Biochemist: The target is the bleomycin resistance protein from Paenibacillus: MGFQCQVPILPVLSMDDSLAFYRDILGFDVAWVWNDNGYAAVKCGGVEFHLDVQESITTYRAHSYLFVEDVEEIHAVYKSKGVDIVQEIEQKPWGVKEFTIRELNGHRFRIAQQV

The starting binder is this nanobody: QVQLVESGGGLVQAGGSLRLSCAASGFLLDTLTDAWYRQAPGKQRELVAAIHSGGGTYYADFVKGRFTISRGNAKNTVYLQMNSLSVEDTAVYYCATIALDEYDILRQYWGQGTQVTVSS

Predicted complex (target, then binder):
């Protein structure tokens, strides 16, 4: 199997609000916007997401790990910016220290560091 | 039925201030984002400011520190304080909310708009 990368496609309700949030609050770069502002890519380091505008979000809400070099540093930055932290930082029995955020479309990210 | 109702618009001279309010009624389980948009005649609607569920805020570049978005003590009210207004701020202002309804479906809801007119 020769898979090279993965790019999750996240349904979003507002492209303008989502790009502002990912760029200015979460610290992603906007790579491109396409399809009359209906589809876009955001990236940070080795992580990329596509954002796909939908009229509503029903059952699919992403829940993903994002691994970082310093989870405490990211936690402090996101807390200072008013990111919705739905699970506070703690060490897990499977060898990571992590916290969980909920972004503006209901998707959740576990921000984690191997420890 | 969810309704968003804006108030506080009107006529103001350049350099003046206005405070817009947005009241939500109806059943919402959880609010993820409250935002203000504006649309001037002949232009596309544009995001002005947003406040997210964690309290973080966003402001468009054209705001230049003149506007402040906030939530009232009651969870169902959002404000936009607009200071140092100029003619370029003349537009219909809309509030919008991304929230869960009673069926656990995320939707974006819109108000009807309130006119802001800045005279020179």

Every structure and binding outcome here is computed, not measured.

I only have budget for mutants that improve binding. Does binder Gly54 to Glu qualify? The glycine just brushes target Gly82, Val83 and Asp84.

Structural biologist: It doesn't; predicted binding falls sharply against the starting design, our reference. No reliable pose emerges, though crowding and repulsion from target Asp84 are plausible causes.

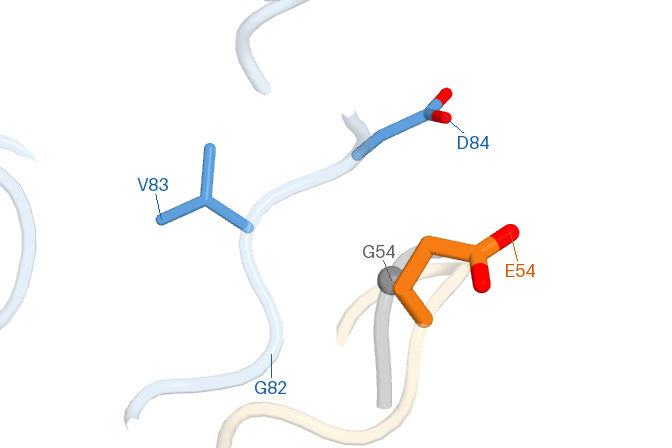
Binder Gly54 to Glu beside target Gly82, Val83 and Asp84, with the old residue gray, the new orange and the target blue. Only one of the repeated predictions is pictured each time, with dashes for its possible hydrogen bonds; the discussion ignores those that don't recur across predictions.

Biochemist: Binder Gly56 makes a backbone-to-backbone hydrogen bond with target Gly82. Does binding survive Gly56 to Ser intact?

Structural biologist: Yes, predicted binding is about the same, so the reference stays. Serine keeps the bond and rests against target Ile25 and Gly82. Binder His52 gains contacts with target Asp17 and Leu104, while binder Tyr58 leaves target Asp24. Gains and losses may cancel.

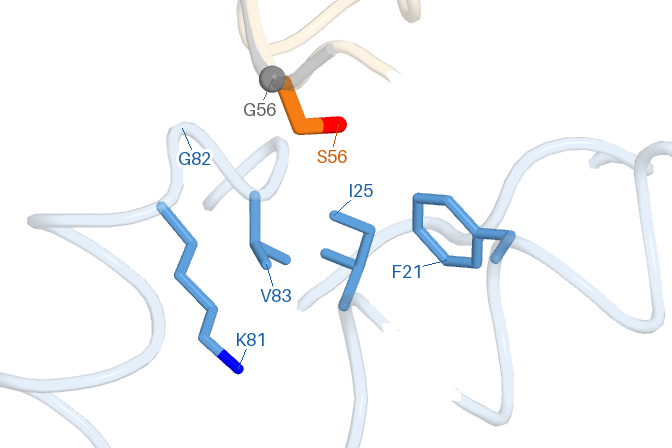
Binder Gly56 to Ser, with target Phe21, Ile25 and Gly82.

Biochemist: Binder Ser53 lies against target Asp84 and hydrogen-bonds to it. Predict the consequence of Ser53 to Asp for engagement.

Structural biologist: Probably much weaker engagement. The binder cannot be placed with confidence, likely because a hydrogen-bond donor becomes a negative charge facing another.

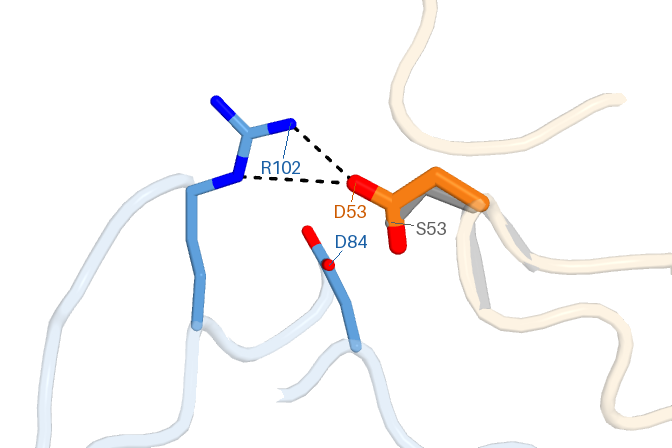
Binder Ser53 to Asp, with target Asp84 and Arg102.

Biochemist: Binder Asp30, in CDR1, forms a salt bridge with target Arg102. How does Asp30 to Val affect the bound state?

Structural biologist: The modelled bound state is stabilised, and this mutant becomes the reference. Valine loses the bridge and only grazes target Arg102, so the contacts don't explain the gain.

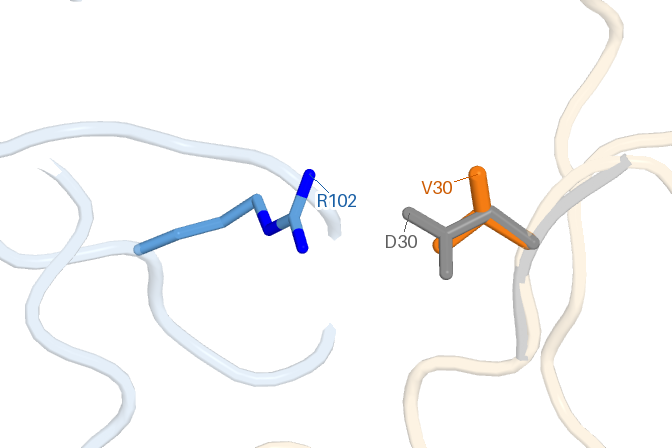
Binder Asp30 to Val beside target Arg102.

Biochemist: Explain what Gly56 to Ala does to binding, given that binder glycine's backbone bond to target Gly82.

Structural biologist: It enhances predicted binding, so Ala56 joins Val30 in the reference. The bond persists, alanine nestles against target Ile25 and Gly82, and binder His52 meets target Leu104. The methyl group probably fills a small nonpolar space.

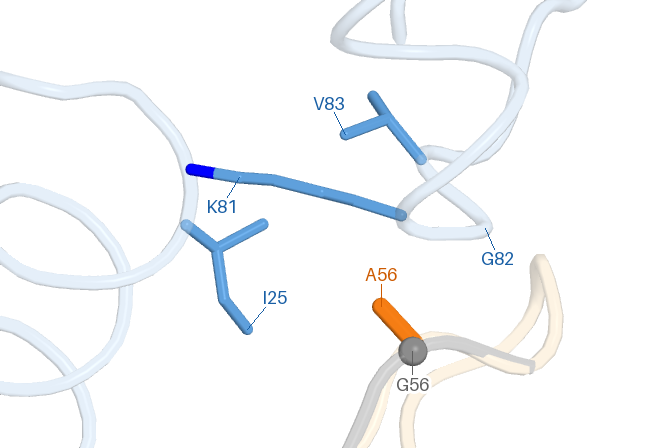
Binder Gly56 to Ala, with target Ile25, Lys81, Gly82 and Val83.

Biochemist: Binder Thr31 has no lasting contact with the target. How would binding shift with Thr31 to Val?

Structural biologist: It would probably not shift, and the reference keeps threonine. Valine finds no regular partner either, which may be why the substitution matters little.

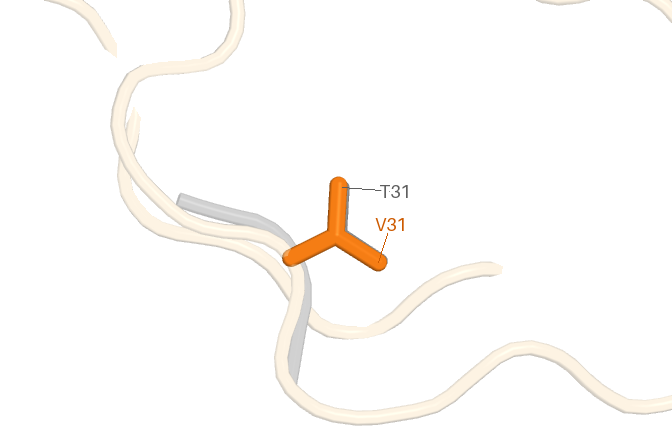
Binder Thr31 to Val, with no target residue near enough to draw.

Biochemist: Binder Tyr58 lies against Ala20 and Asp24 on a target helix. Does Tyr58 to Glu earn a place in my budget?

Structural biologist: It doesn't; predicted binding drops steeply. Glutamate touches target Ala20 and Ile25 and hydrogen-bonds to the Phe21 backbone, but sits near target Asp17 and Asp24. Repulsion and the missing ring probably outweigh the new bond.

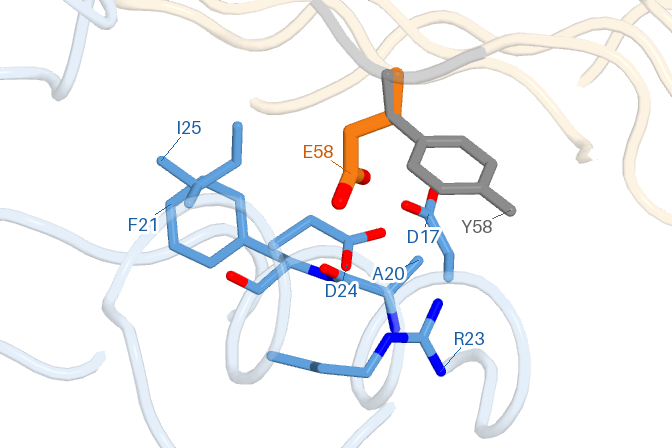
Binder Tyr58 to Glu, with target Asp17, Ala20, Phe21, Asp24 and Ile25.

Biochemist: Back to binder Gly54, which skims target Gly82, Val83 and Asp84. Does binding withstand Gly54 to His?

Structural biologist: No, it is predicted to weaken greatly. Histidine contacts and hydrogen-bonds to target Asp84, but binder Ser53 loses its own bond there. The ring may displace a better partner.

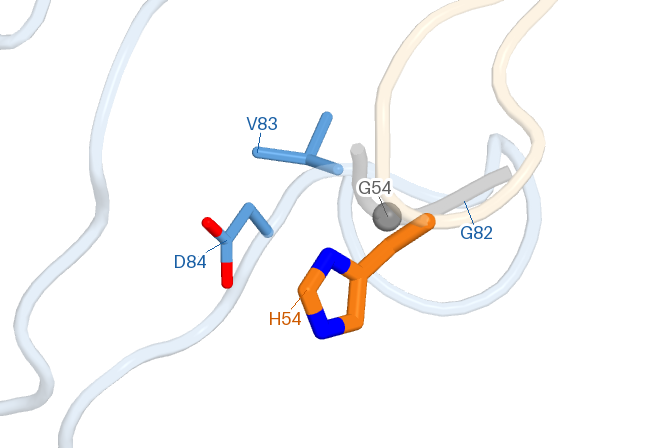
Binder Gly54 to His, with target Gly82, Val83 and Asp84.

Biochemist: In CDR3, binder Ile98 rests on target Leu13. What do you predict for engagement with Ile98 to Trp?

Structural biologist: Probably far weaker engagement. Tryptophan touches target Leu13 and Asp17, and binder Tyr37 switches its hydrogen bond from target Ser14 to Asp17. Binder Tyr58 and Arg107 lose their packing against target Asp24 and Ser56, respectively, suggesting that the bulk disturbs the wider fit.

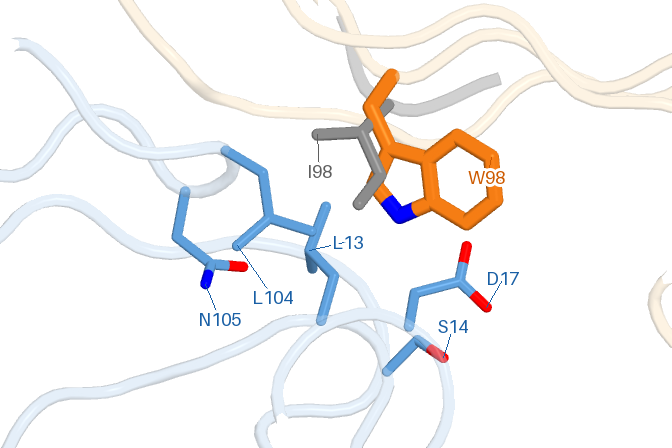
Binder Ile98 to Trp, with target Leu13, Ser14 and Asp17.

Biochemist: Binder Ala56 touches target Ile25 and Gly82, with a backbone bond to the latter. How would you characterise the bound state after Ala56 to Ser?

Structural biologist: It is predicted to be destabilised, so alanine stays. Serine keeps those contacts, and binder His52 adds a hydrogen bond to target Asp17, so contacts alone don't explain it. Perhaps stripping water from a hydroxyl beside target Ile25 cancels the benefit of packing.

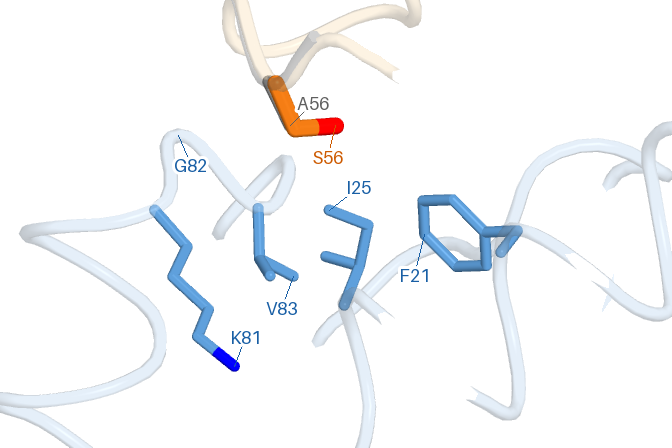
Binder Ala56 to Ser, with target Phe21, Ile25 and Gly82.

Biochemist: What does Gly54 to Thr do to binding, where the binder lightly meets target Gly82, Val83 and Asp84?

Structural biologist: It severely impairs predicted binding, leaving no dependable pose. A branched side chain may suit neither the space nor the backbone shape that glycine allows.

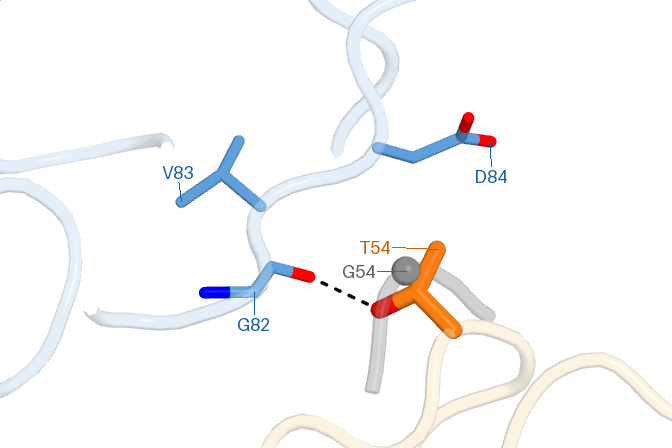
Binder Gly54 to Thr, with target Gly82, Val83 and Asp84.

Biochemist: Binder Gln108 only grazes target Leu13 and Ser14. How would binding shift with Gln108 to Asp?

Structural biologist: It would likely weaken a great deal. Without a trustworthy pose the cause is unclear, though a negative charge could be costly beside nonpolar target Leu13.

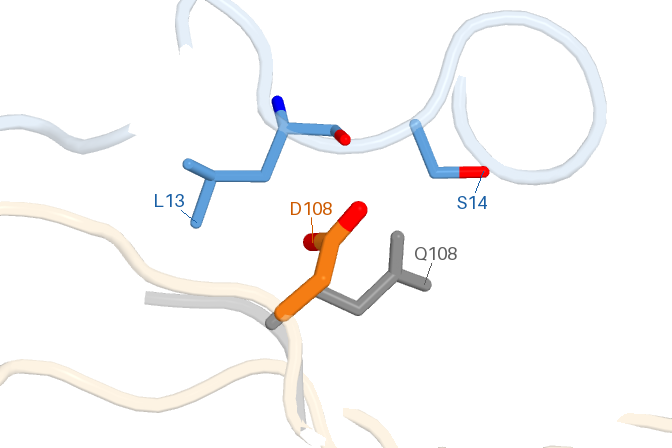
Binder Gln108 to Asp, laid onto the reference pose beside target Leu13 and Ser14.

Biochemist: Binder Asp104 holds target Arg61 through a salt bridge and a backbone hydrogen bond. Does Asp104 to Leu qualify for my budget?

Structural biologist: It doesn't; computed binding goes down. Leucine makes neither interaction and merely brushes target Ile57, Thr58 and Arg61. Binder Leu106 trades target Leu13 and Asn105 for Arg61. Nonpolar contact apparently cannot replace the polar pairing.

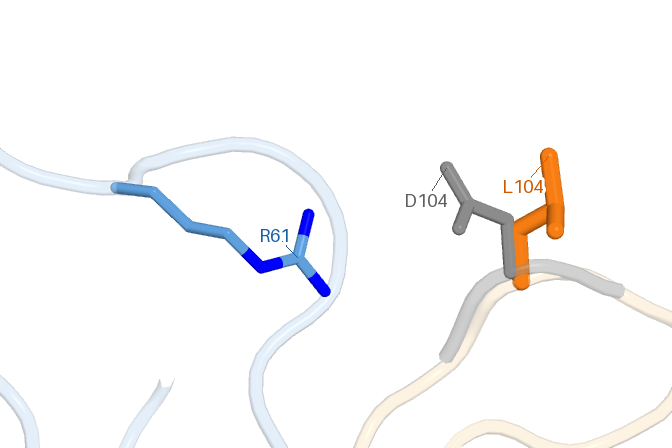
Binder Asp104 to Leu beside target Arg61.

Biochemist: Binder Arg107 leans on target Ser56. Does binding come through Arg107 to Pro intact?

Structural biologist: No, predicted binding weakens drastically, and the pose becomes uncertain. Proline's rigid ring may distort the loop where neighbouring binder Leu106 bonds to the backbone of target Ile57.

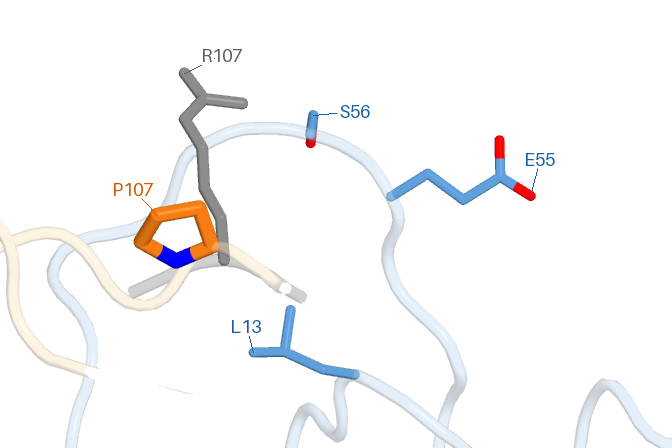
Binder Arg107 to Pro, with target Leu13, Glu55 and Ser56.

Biochemist: Predict engagement after Asp104 to Ser, at the binder's salt bridge and backbone bond to target Arg61.

Structural biologist: Probably weaker. Serine retains the backbone bond but loses the bridge. Together with the leucine mutant, that suggests the charge itself matters.

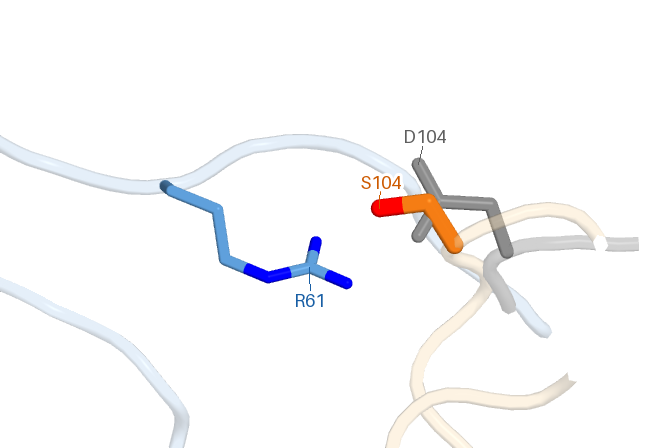
Binder Asp104 to Ser beside target Arg61.

Biochemist: What is the impact of binder Gly54 to Arg on the bound state, given glycine's faint contact with target Gly82, Val83 and Asp84?

Structural biologist: The modelled complex is destabilised, though less than by the other substitutions here. Arginine lies against target Val83 and Asp84, while binder Leu32 loses its packing with target Arg102. Flexibility and positive charge may partly offset the crowding.

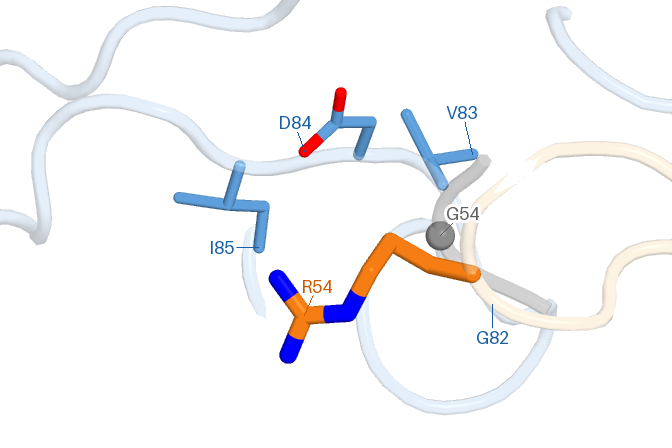
Binder Gly54 to Arg, with target Gly82, Val83, Asp84 and Ile85.

Biochemist: Binder Gly55 shares a backbone hydrogen bond with target Gly82. Explain what Gly55 to His does.

Structural biologist: It leaves predicted binding about unchanged, and the reference stands. Histidine only skims target Gly82, without the bond, and binder Leu106 loses its packing against target Leu13 and Asn105. The contacts don't explain this tolerance.

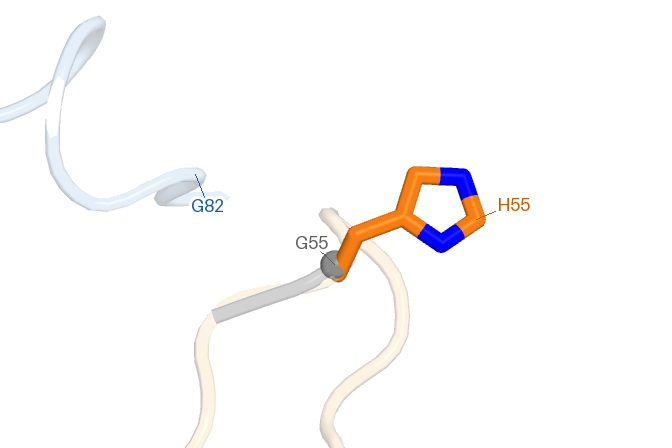
Binder Gly55 to His beside target Gly82.

Biochemist: Binder Thr33 scarcely reaches target Asp17 and Leu104. How would binding shift with Thr33 to Gly?

Structural biologist: It would probably strengthen, and this mutant becomes the reference. Glycine only brushes target Leu104, but binder His52 gains a hydrogen bond to target Asp17, and binder Ile98 settles against target Leu104. Removing the side chain may let its neighbours fit more closely.

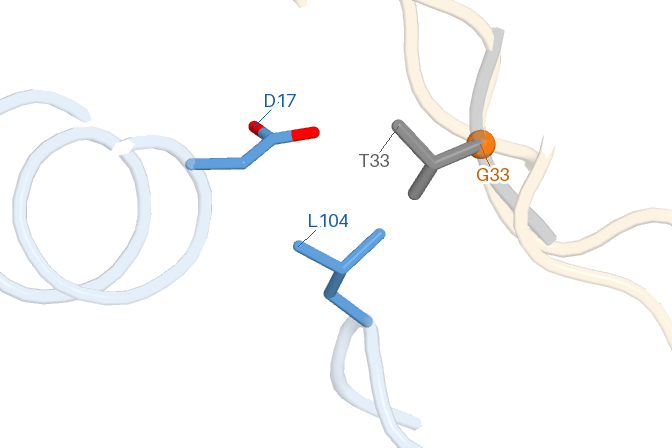
Binder Thr33 to Gly, with target Asp17 and Leu104.

Biochemist: Which design ranks highest overall?

Structural biologist: The one combining Asp30 to Val, Gly56 to Ala and Thr33 to Gly. It has a confidently modelled interface and is predicted to bind far better than the start: QVQLVESGGGLVQAGGSLRLSCAASGFLLVTLGDAWYRQAPGKQRELVAAIHSGGATYYADFVKGRFTISRGNAKNTVYLQMNSLSVEDTAVYYCATIALDEYDILRQYWGQGTQVTVSS

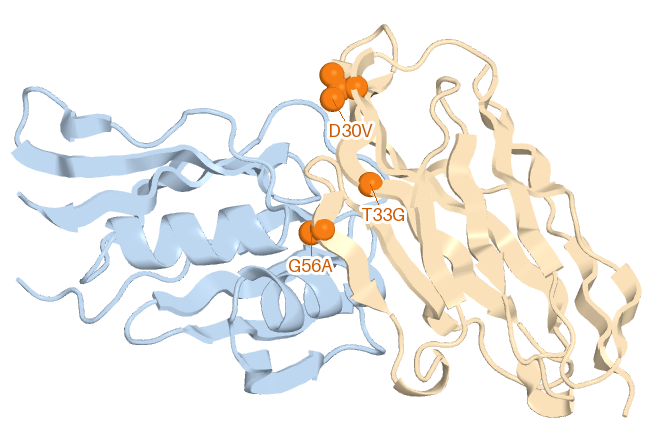
The final complex, with the target pale blue, the binder pale orange and side chains that differ from the start as orange spheres.

Biochemist: So what does this target want from a binder?

Structural biologist: The predictions favor a compact CDR2 against target Gly82 to Asp84: serine at binder position 53 to bond with the aspartate, glycine at 54, and a small nonpolar alanine at 56 beside target Ile25. Binder position 55 tolerates histidine. Along the target helix, they favor the rings of binder His52 and Tyr58, with glycine at 33 apparently making room. At binder position 30, valine beats aspartate despite the lost salt bridge.

In CDR3, they favor moderately sized Ile98 against target Leu13 and Leu104, a negative charge at binder position 104 for target Arg61, and binder Ile105 to Arg107 running along target Ser56 to Thr58. Binder Leu32, Tyr37 and Leu47 add contacts, though no substitution probes them.

They argue against acidic residues at binder positions 53, 58 and 108, every side chain tried at 54, tryptophan's bulk at 98, losing the charge at 104, and proline at 107.